# Designing a minibinder against a Microbacterium TetR family regulator

A glutamine stands between an alanine and a tyrosine-lined stretch of helix on this target, a TetR family transcriptional regulator from Microbacterium. Its amide can both donate and accept hydrogen bonds, while much of the nearby surface is nonpolar. A 63-residue minibinder lays two helices across this site. All structures and binding effects described here are computed rather than measured, and they may be mistaken.

Target sequence: MSDTKNGRTDYGTGKEALIRAAIRAVATGGLRRLTYRSVAAEAGVAHGLVVHHFGSIQNLLHEALRFAATESLALSSFYPPVDTVDEFAEGLAELAEKDAAVQAFQYELVLESRRDPALVPEIEAYHAQYRAAIHRQLHHFGLRDEALTDLVWATLDGIVFQQTALGRTETSRASLERLRSLLRGLMSERAHS

Starting binder sequence: MQKLYNMPKAERLKAEERIFKQWIKTTEKDLAESSDEEFRKIYKKIIKFLKMNLKGAQEEQRE

This is the structural model for those sequences.
Amino acid sequence: MSDTKNGRTDYGTGKEALIRAAIRAVATGGLRRLTYRSVAAEAGVAHGLVVHHFGSIQNLLHEALRFAATESLALSSFYPPVDTVDEFAEGLAELAEKDAAVQAFQYELVLESRRDPALVPEIEAYHAQYRAAIHRQLHHFGLRDEALTDLVWATLDGIVFQQTALGRTETSRASLERLRSLLRGLMSERAHS
Amino acid sequence: MQKLYNMPKAERLKAEERIFKQWIKTTEKDLAESSDEEFRKIYKKIIKFLKMNLKGAQEEQRE
């Protein structure tokens, strides 16, 4: 019988399978589910593979957070800037629904960073990327206000957080439409003032 | 997190530039080392996003 540890679906992907498993484990059971045994079982691999690839469960956690943030950014609709408010945040509610485990994982770690300062740099980096993209988008709409950028970011983050926690995709769509309406009003006021 | 957004704008933009450059560097390394096609697709896509944010921070510093 061949060694299945190196013979799973892609010989170079054992590390990636463990990253996905860590995200799922934390998303469903919280940080207490992040153990060598739990993650290896979730990924269908031997316990030694976690130590082999990451050295420690803490290193796996940090790499999983970086990947989750990377995936969320890559799948977002905030790049490149859109030309119309109708396009702003298009598909965000649907993405958050499909990517709910990744969102839950990230929110767990945002709160954990209050107790684990080593997580803070990755979380700051993740938030800075979104804030910068939103700022660029609002600037493209003619809205040059740092406080507005912060407000829109907090609003989008809150919408996704509540959807992740409560599972109401249609509520998120309605909230996003209201946000677009408010932005149109601000753009109209600036154009006529 | 709050440290970044409590800085004066010029200082914040320089900090963002460093953060974005480091993320690009790390992601390029991840792409070079990964043979998982799904992860590689994600890394390729995000590098373009990250470079646009970096360029934006650099341009805003010149304002």

Each mutant is made from the best design so far and compared with it. Replacements are always in the binder.

## M to K at position 1

Binder M1 only grazes target E124. With lysine in its place, predicted affinity is essentially unchanged. K1 finds no lasting contact, which suggests that this end of the chain contributes little. The starting design stays.

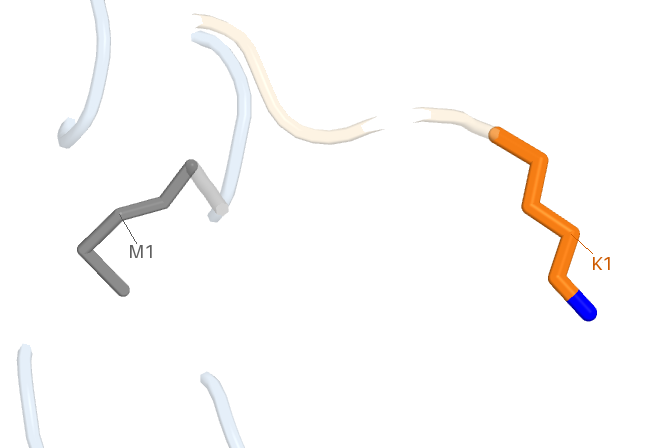
M to K at position 1, with the old binder laid onto the new pose and no target residue near enough to draw; close-ups show old side chains in gray, new ones in orange and target residues in blue. The close-ups each come from a single predicted structure, whose polar contacts are dashed; only those that persist from model to model count as bonds in the text.

## F to L at position 20, D to E at 30, F to W at 39

Binder F20 rests on target A128, Q129 and A132, and D30 forms a salt bridge with target R66. Binder F39 lies against target E16, I19, R20 and F67.

The result is a large predicted loss, and the mutant is discarded. It has no reliable docked structure, so its contacts cannot be read. Each replacement keeps the general chemistry but changes size or reach. Shape may therefore matter, though no single replacement can be blamed.

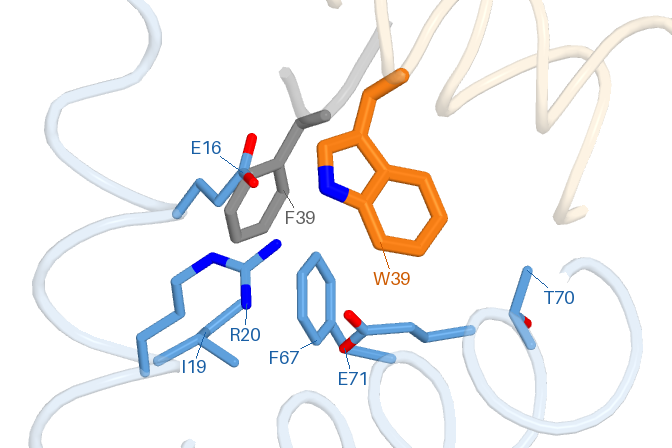
F to W at position 39, with target E16, I19, R20, F67, T70 and E71.

## F to V at position 39

Here only binder F39 changes, the ring that covers target E16, I19, R20 and F67. Predicted binding holds level. Valine reaches only target E16, and other contacts lapse, including the salt bridge from binder E38 to target R20. The full ring appears dispensable, but removing it gains nothing, so F39 stays.

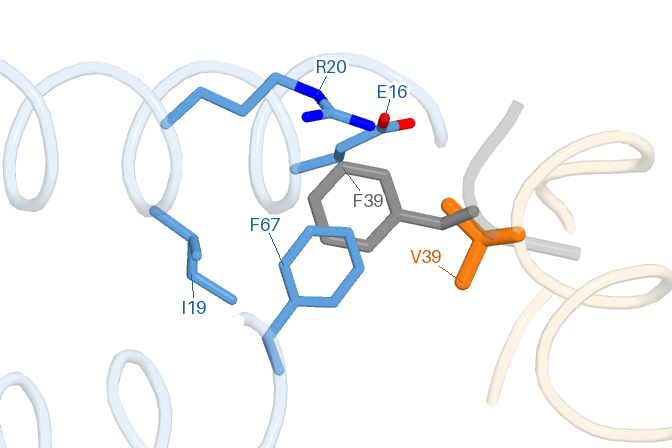
F to V at position 39, with target E16, I19, R20 and F67.

## M to A at position 52

Binder M52, in the second helix, leans on target Y79 and R136. Alanine is predicted to improve binding.

A52 still touches Y79, and its backbone now hydrogen bonds to R136. Binder F49 also gains contact with target F78. The small, helix-favoring residue probably lets the backbone settle closer to the target. This mutant becomes the best design so far.

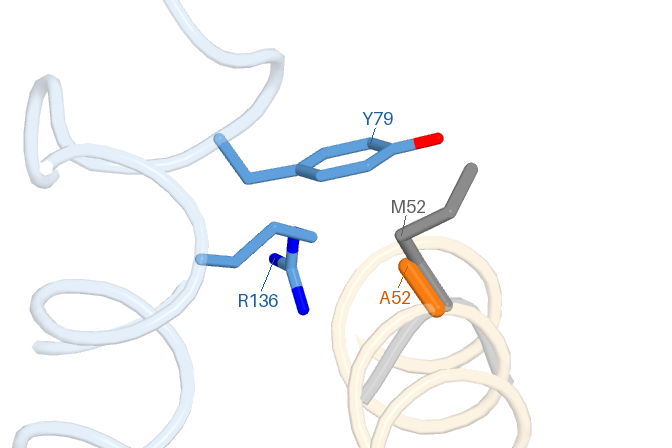
M to A at position 52, with target Y79 and R136.

## K to L at position 45

Binder K45 lies against target A74 and hydrogen bonds to its backbone. With leucine, predicted affinity falls sharply.

L45 hardly reaches A74. Binder W23 also loses its packing against target T70, and A52 loses its hydrogen bond to target R136. These distant changes suggest that the branched side chain shifts how the binder sits, though the contacts do not fully explain so large a drop. K45 is retained.

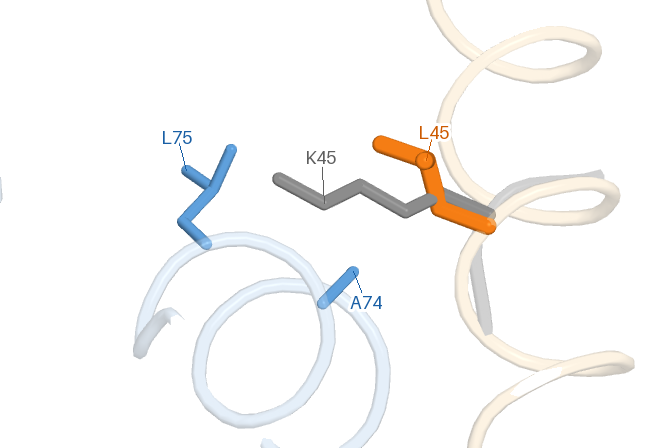
K to L at position 45, with target A74 and L75.

## E to Y at position 16

Binder E16, in the first helix, just brushes target A128. The tyrosine mutant is a much poorer predicted binder and is set aside.

No dependable complex emerges, and the faint original contact cannot account for that. Glutamate may support the binder's own fold or suit the charge of nearby target R131, or the ring may simply not fit.

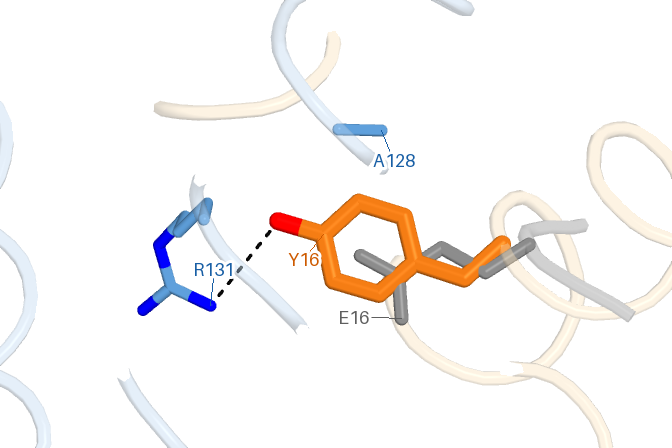
E to Y at position 16, with target A128 and R131.

## W to Q at position 23, I to F at 46, F to L at 49

Binder W23 spreads over target A69, T70, L73, A125, Y126 and Q129, and hydrogen bonds to T70. Binder I46 touches target T70, L73 and A74, while F49 meets target L73, F78, Y79 and A133.

Together, the replacements are predicted to strengthen binding. Q23 sits against A125 and Q129 and hydrogen bonds to the latter. F46 covers T70, L73, Y126 and Q129, much of the tryptophan's former ground. L49 touches Y79 and Q129, and binder Y43 gains contact with target T70.

In effect, the central aromatic ring moves from the first helix to the second, plausibly making room for a polar partner to Q129. The credit belongs to the set, and all three replacements are carried forward.

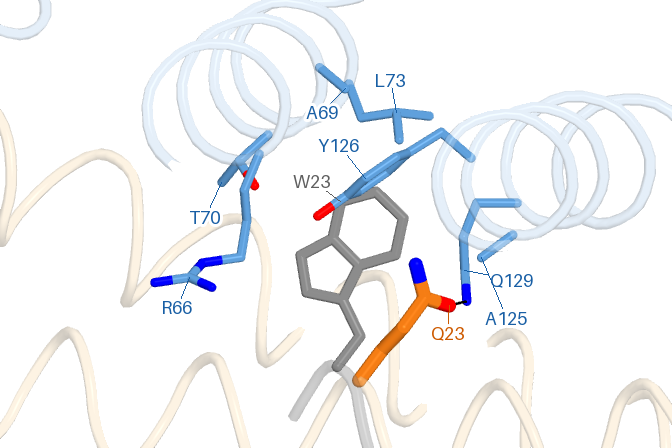
W to Q at position 23, with target R66, A69, T70, L73, A125, Y126 and Q129.

## K to R at position 3

Binder K3, in the N-terminal loop, makes only glancing contact with target E124. Arginine leaves predicted affinity about where it was. R3 does lie against target V120 and form a salt bridge with E124, but an exposed ion pair may barely repay the cost of displacing water. The replacement is not adopted.

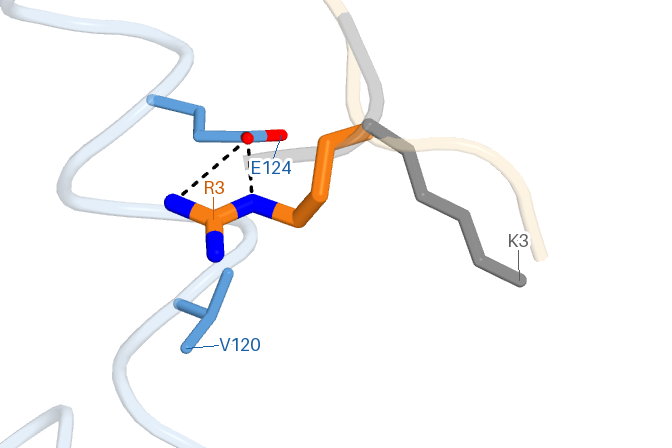
K to R at position 3, with target V120 and E124.

## E to V at position 16, L to I at 49, N to P at 53

Binder E16 has no stable target contact in this design, and L49 touches target Y79 and Q129. Binder N53 rests on target A132 and hydrogen bonds to Q129, R136 and the backbone of Q129 and A133.

This combination is predicted to impair binding severely, and it yields no trustworthy pose. Proline is a natural suspect, since it disrupts helices and cannot make asparagine's side-chain bonds. However, valine and isoleucine also favor helices less than the residues they replace, and position 16 has already proved sensitive. None is kept.

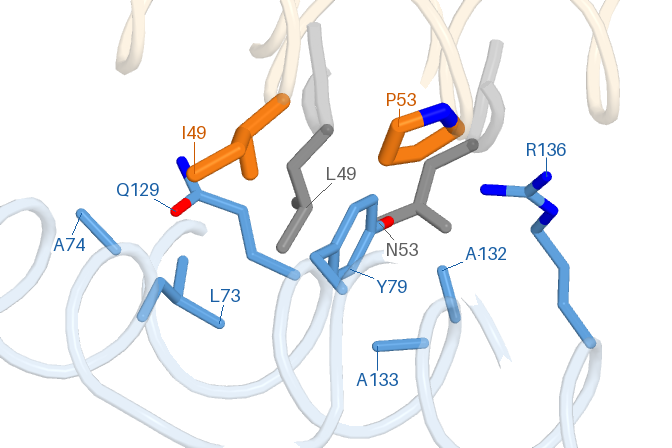
N to P at position 53 and L to I at 49, with target L73, A74, Y79, Q129, A132, A133 and R136.

## I to L at position 42, K to M at 45, N to Y at 53

Binder I42 contacts target F67, T70 and E71, and K45 rests on target A74. Binder N53 holds its hydrogen bonds around target Q129 and R136. Predicted affinity falls for this mutant.

L42 trades T70 for target L75, and M45 still touches A74. Y53 lies against target Y79, Q129, A132 and A133 but makes none of asparagine's hydrogen bonds. Farther off, binder Y5 gains a hydrogen bond to target W153, while K9 loses a salt bridge to target E146. Losing the polar network at 53 is a plausible cause, though it is not isolated. The best design so far stands.

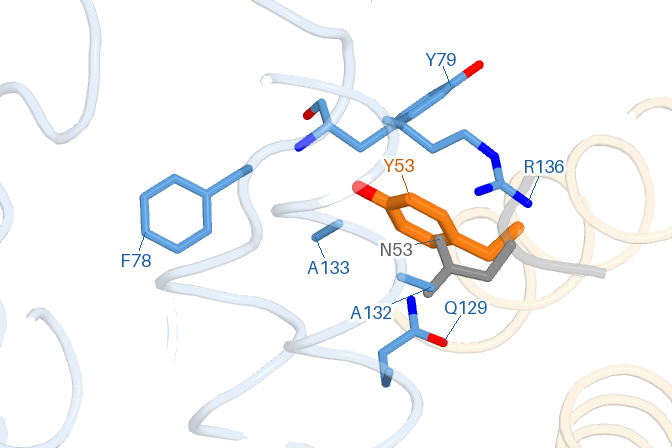
N to Y at position 53, with target F78, Y79, Q129, A132, A133 and R136.

## Q to E at position 2

Binder Q2 rests against target E124. Glutamate makes no appreciable difference to predicted binding. E2 scarcely meets E124, perhaps because the loop lets the like charges move apart at little cost. Q2 remains.

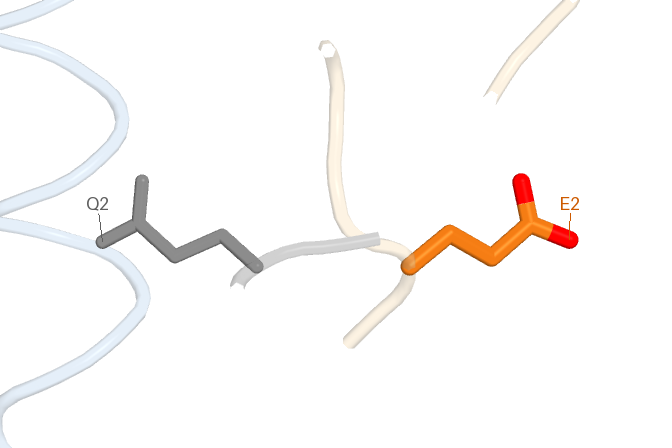
Q to E at position 2, with the old binder laid onto the new pose and no target residue near enough to draw.

## K to R at position 3, N to D at 6, L to S at 50

Binder K3 skims target E124, N6 has no persistent target contact, and L50 presses against target Q129. The three replacements bring a predicted gain.

R3 forms a salt bridge with E124, D6 remains clear of the target, and S50 hydrogen bonds to Q129. Because R3 alone was neutral, the gain probably involves the other replacements. A hydroxyl should suit the glutamine's amide better than leucine does, although an indirect effect of D6 cannot be excluded. All three enter the best design so far.

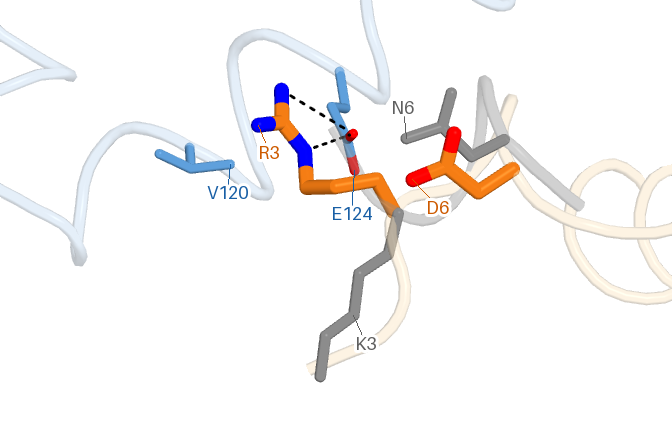
K to R at position 3 and N to D at 6, with target V120 and E124.

## E to K at position 16, S to F at 50, E to Q at 63

Binder E16 lightly touches target A128, S50 hydrogen bonds to target Q129, and E63 forms a salt bridge with target R144. Predicted binding weakens drastically, and the mutant is rejected.

With no credible pose, the reasons are conjecture. Phenylalanine removes a hydroxyl and may crowd Q129, lysine reverses a charge near target R131, and glutamine cannot form the terminal salt bridge. Any of these could contribute.

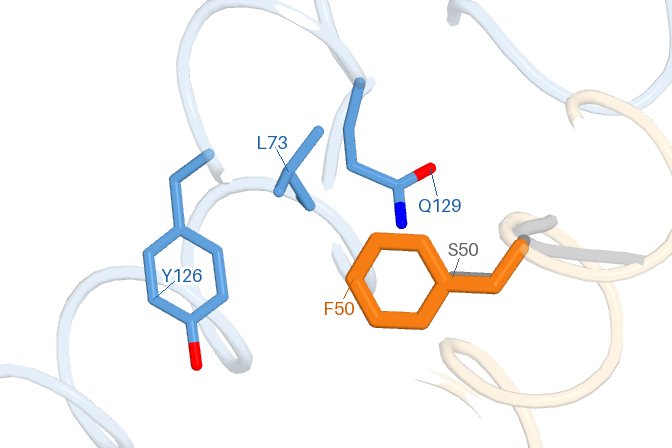
S to F at position 50, with the mutant laid onto the earlier design's pose beside target L73, Y126 and Q129.

## E to L at position 38, K to G at 45, K to M at 48

Binder E38 pairs with target R20 but also lies near the like-charged target E71. K45 touches target A74 and bonds to its backbone, and K48 rests on target Y79. The mutant is about as good a predicted binder as its parent and is not adopted.

L38 loses steady contact, but binder D36 takes over the salt bridge to R20. M48 still covers Y79, and G45 hardly touches A74. Lysine at 45 is thus dispensable in this combination, so the earlier loss with leucine may reflect leucine's shape more than a missing hydrogen bond.

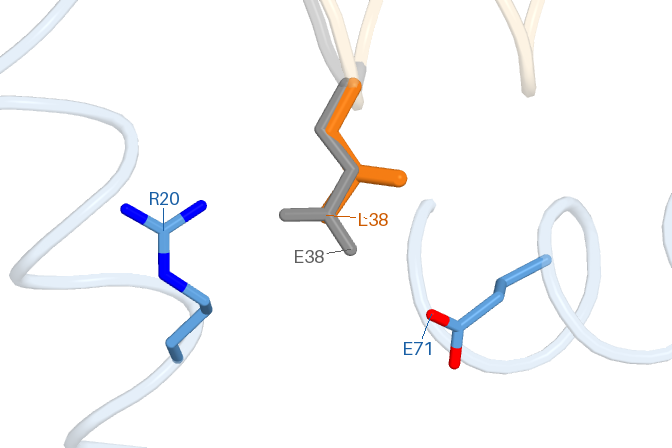
E to L at position 38, with target R20 and E71.

## Q to M at position 23

Binder Q23 lies against target A125 and Q129 and hydrogen bonds to Q129. Predicted affinity neither rises nor falls noticeably with methionine. M23 gives up the hydrogen bond but adds contact with target Y126, while binder Y43 loses contact with target T70. Packing apparently can stand in for this bond. Q23 is kept.

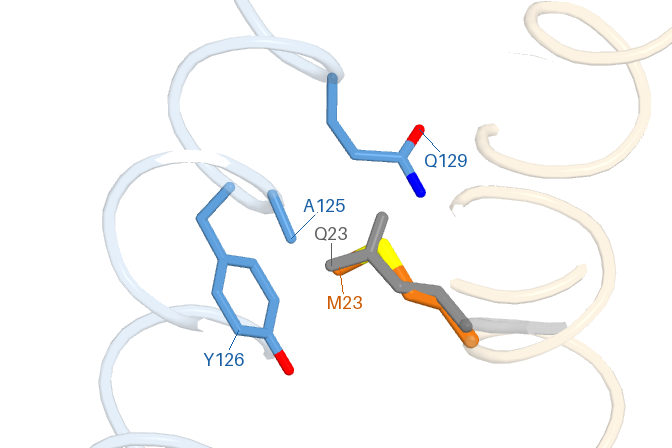
Q to M at position 23, with target A125, Y126 and Q129.

## The resulting design

The best design overall carries R3, D6, Q23, F46, L49, S50 and A52. It is a far better predicted binder than the starting design, and its interface is modelled with confidence.

Final binder sequence: MQRLYDMPKAERLKAEERIFKQQIKTTEKDLAESSDEEFRKIYKKFIKLSKANLKGAQEEQRE

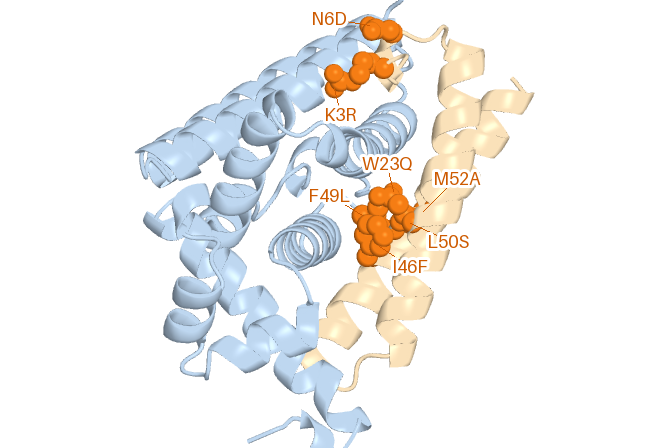
The final complex, with the target in pale blue, the binder in pale orange and side chains that differ from the start as orange spheres.

## What this target wants from a binder

The predictions favor nonpolar packing around a polar center. Binder F46 covers target T70, L73 and Y126, L49 meets target L73 and Y79, and F20 covers target A128 and A132. Among them, target Q129 hydrogen bonds with a small hydroxyl at binder position 50 and an amide at 53. Position 23 accepts a flexible side chain, either glutamine or methionine, and alanine is favored over methionine at 52, beside target R136.

Around the rim, binder D30, E38 and E63 pair with target arginines, and R3, K9 and R12 with target glutamates. An extra salt bridge need not raise predicted affinity, however, and single replacements in the first three positions make little difference, as does valine at 39.

The clearest things to avoid are tyrosine at binder position 16 and leucine at 45. Every mutant that replaces binder E16 suffers a large predicted loss, so glutamate is the safer choice despite its scant contact. The predictions also disfavor proline or tyrosine at 53, phenylalanine at 50, and resizing 20, 30 and 39 together, although these warnings rest only on combined replacements.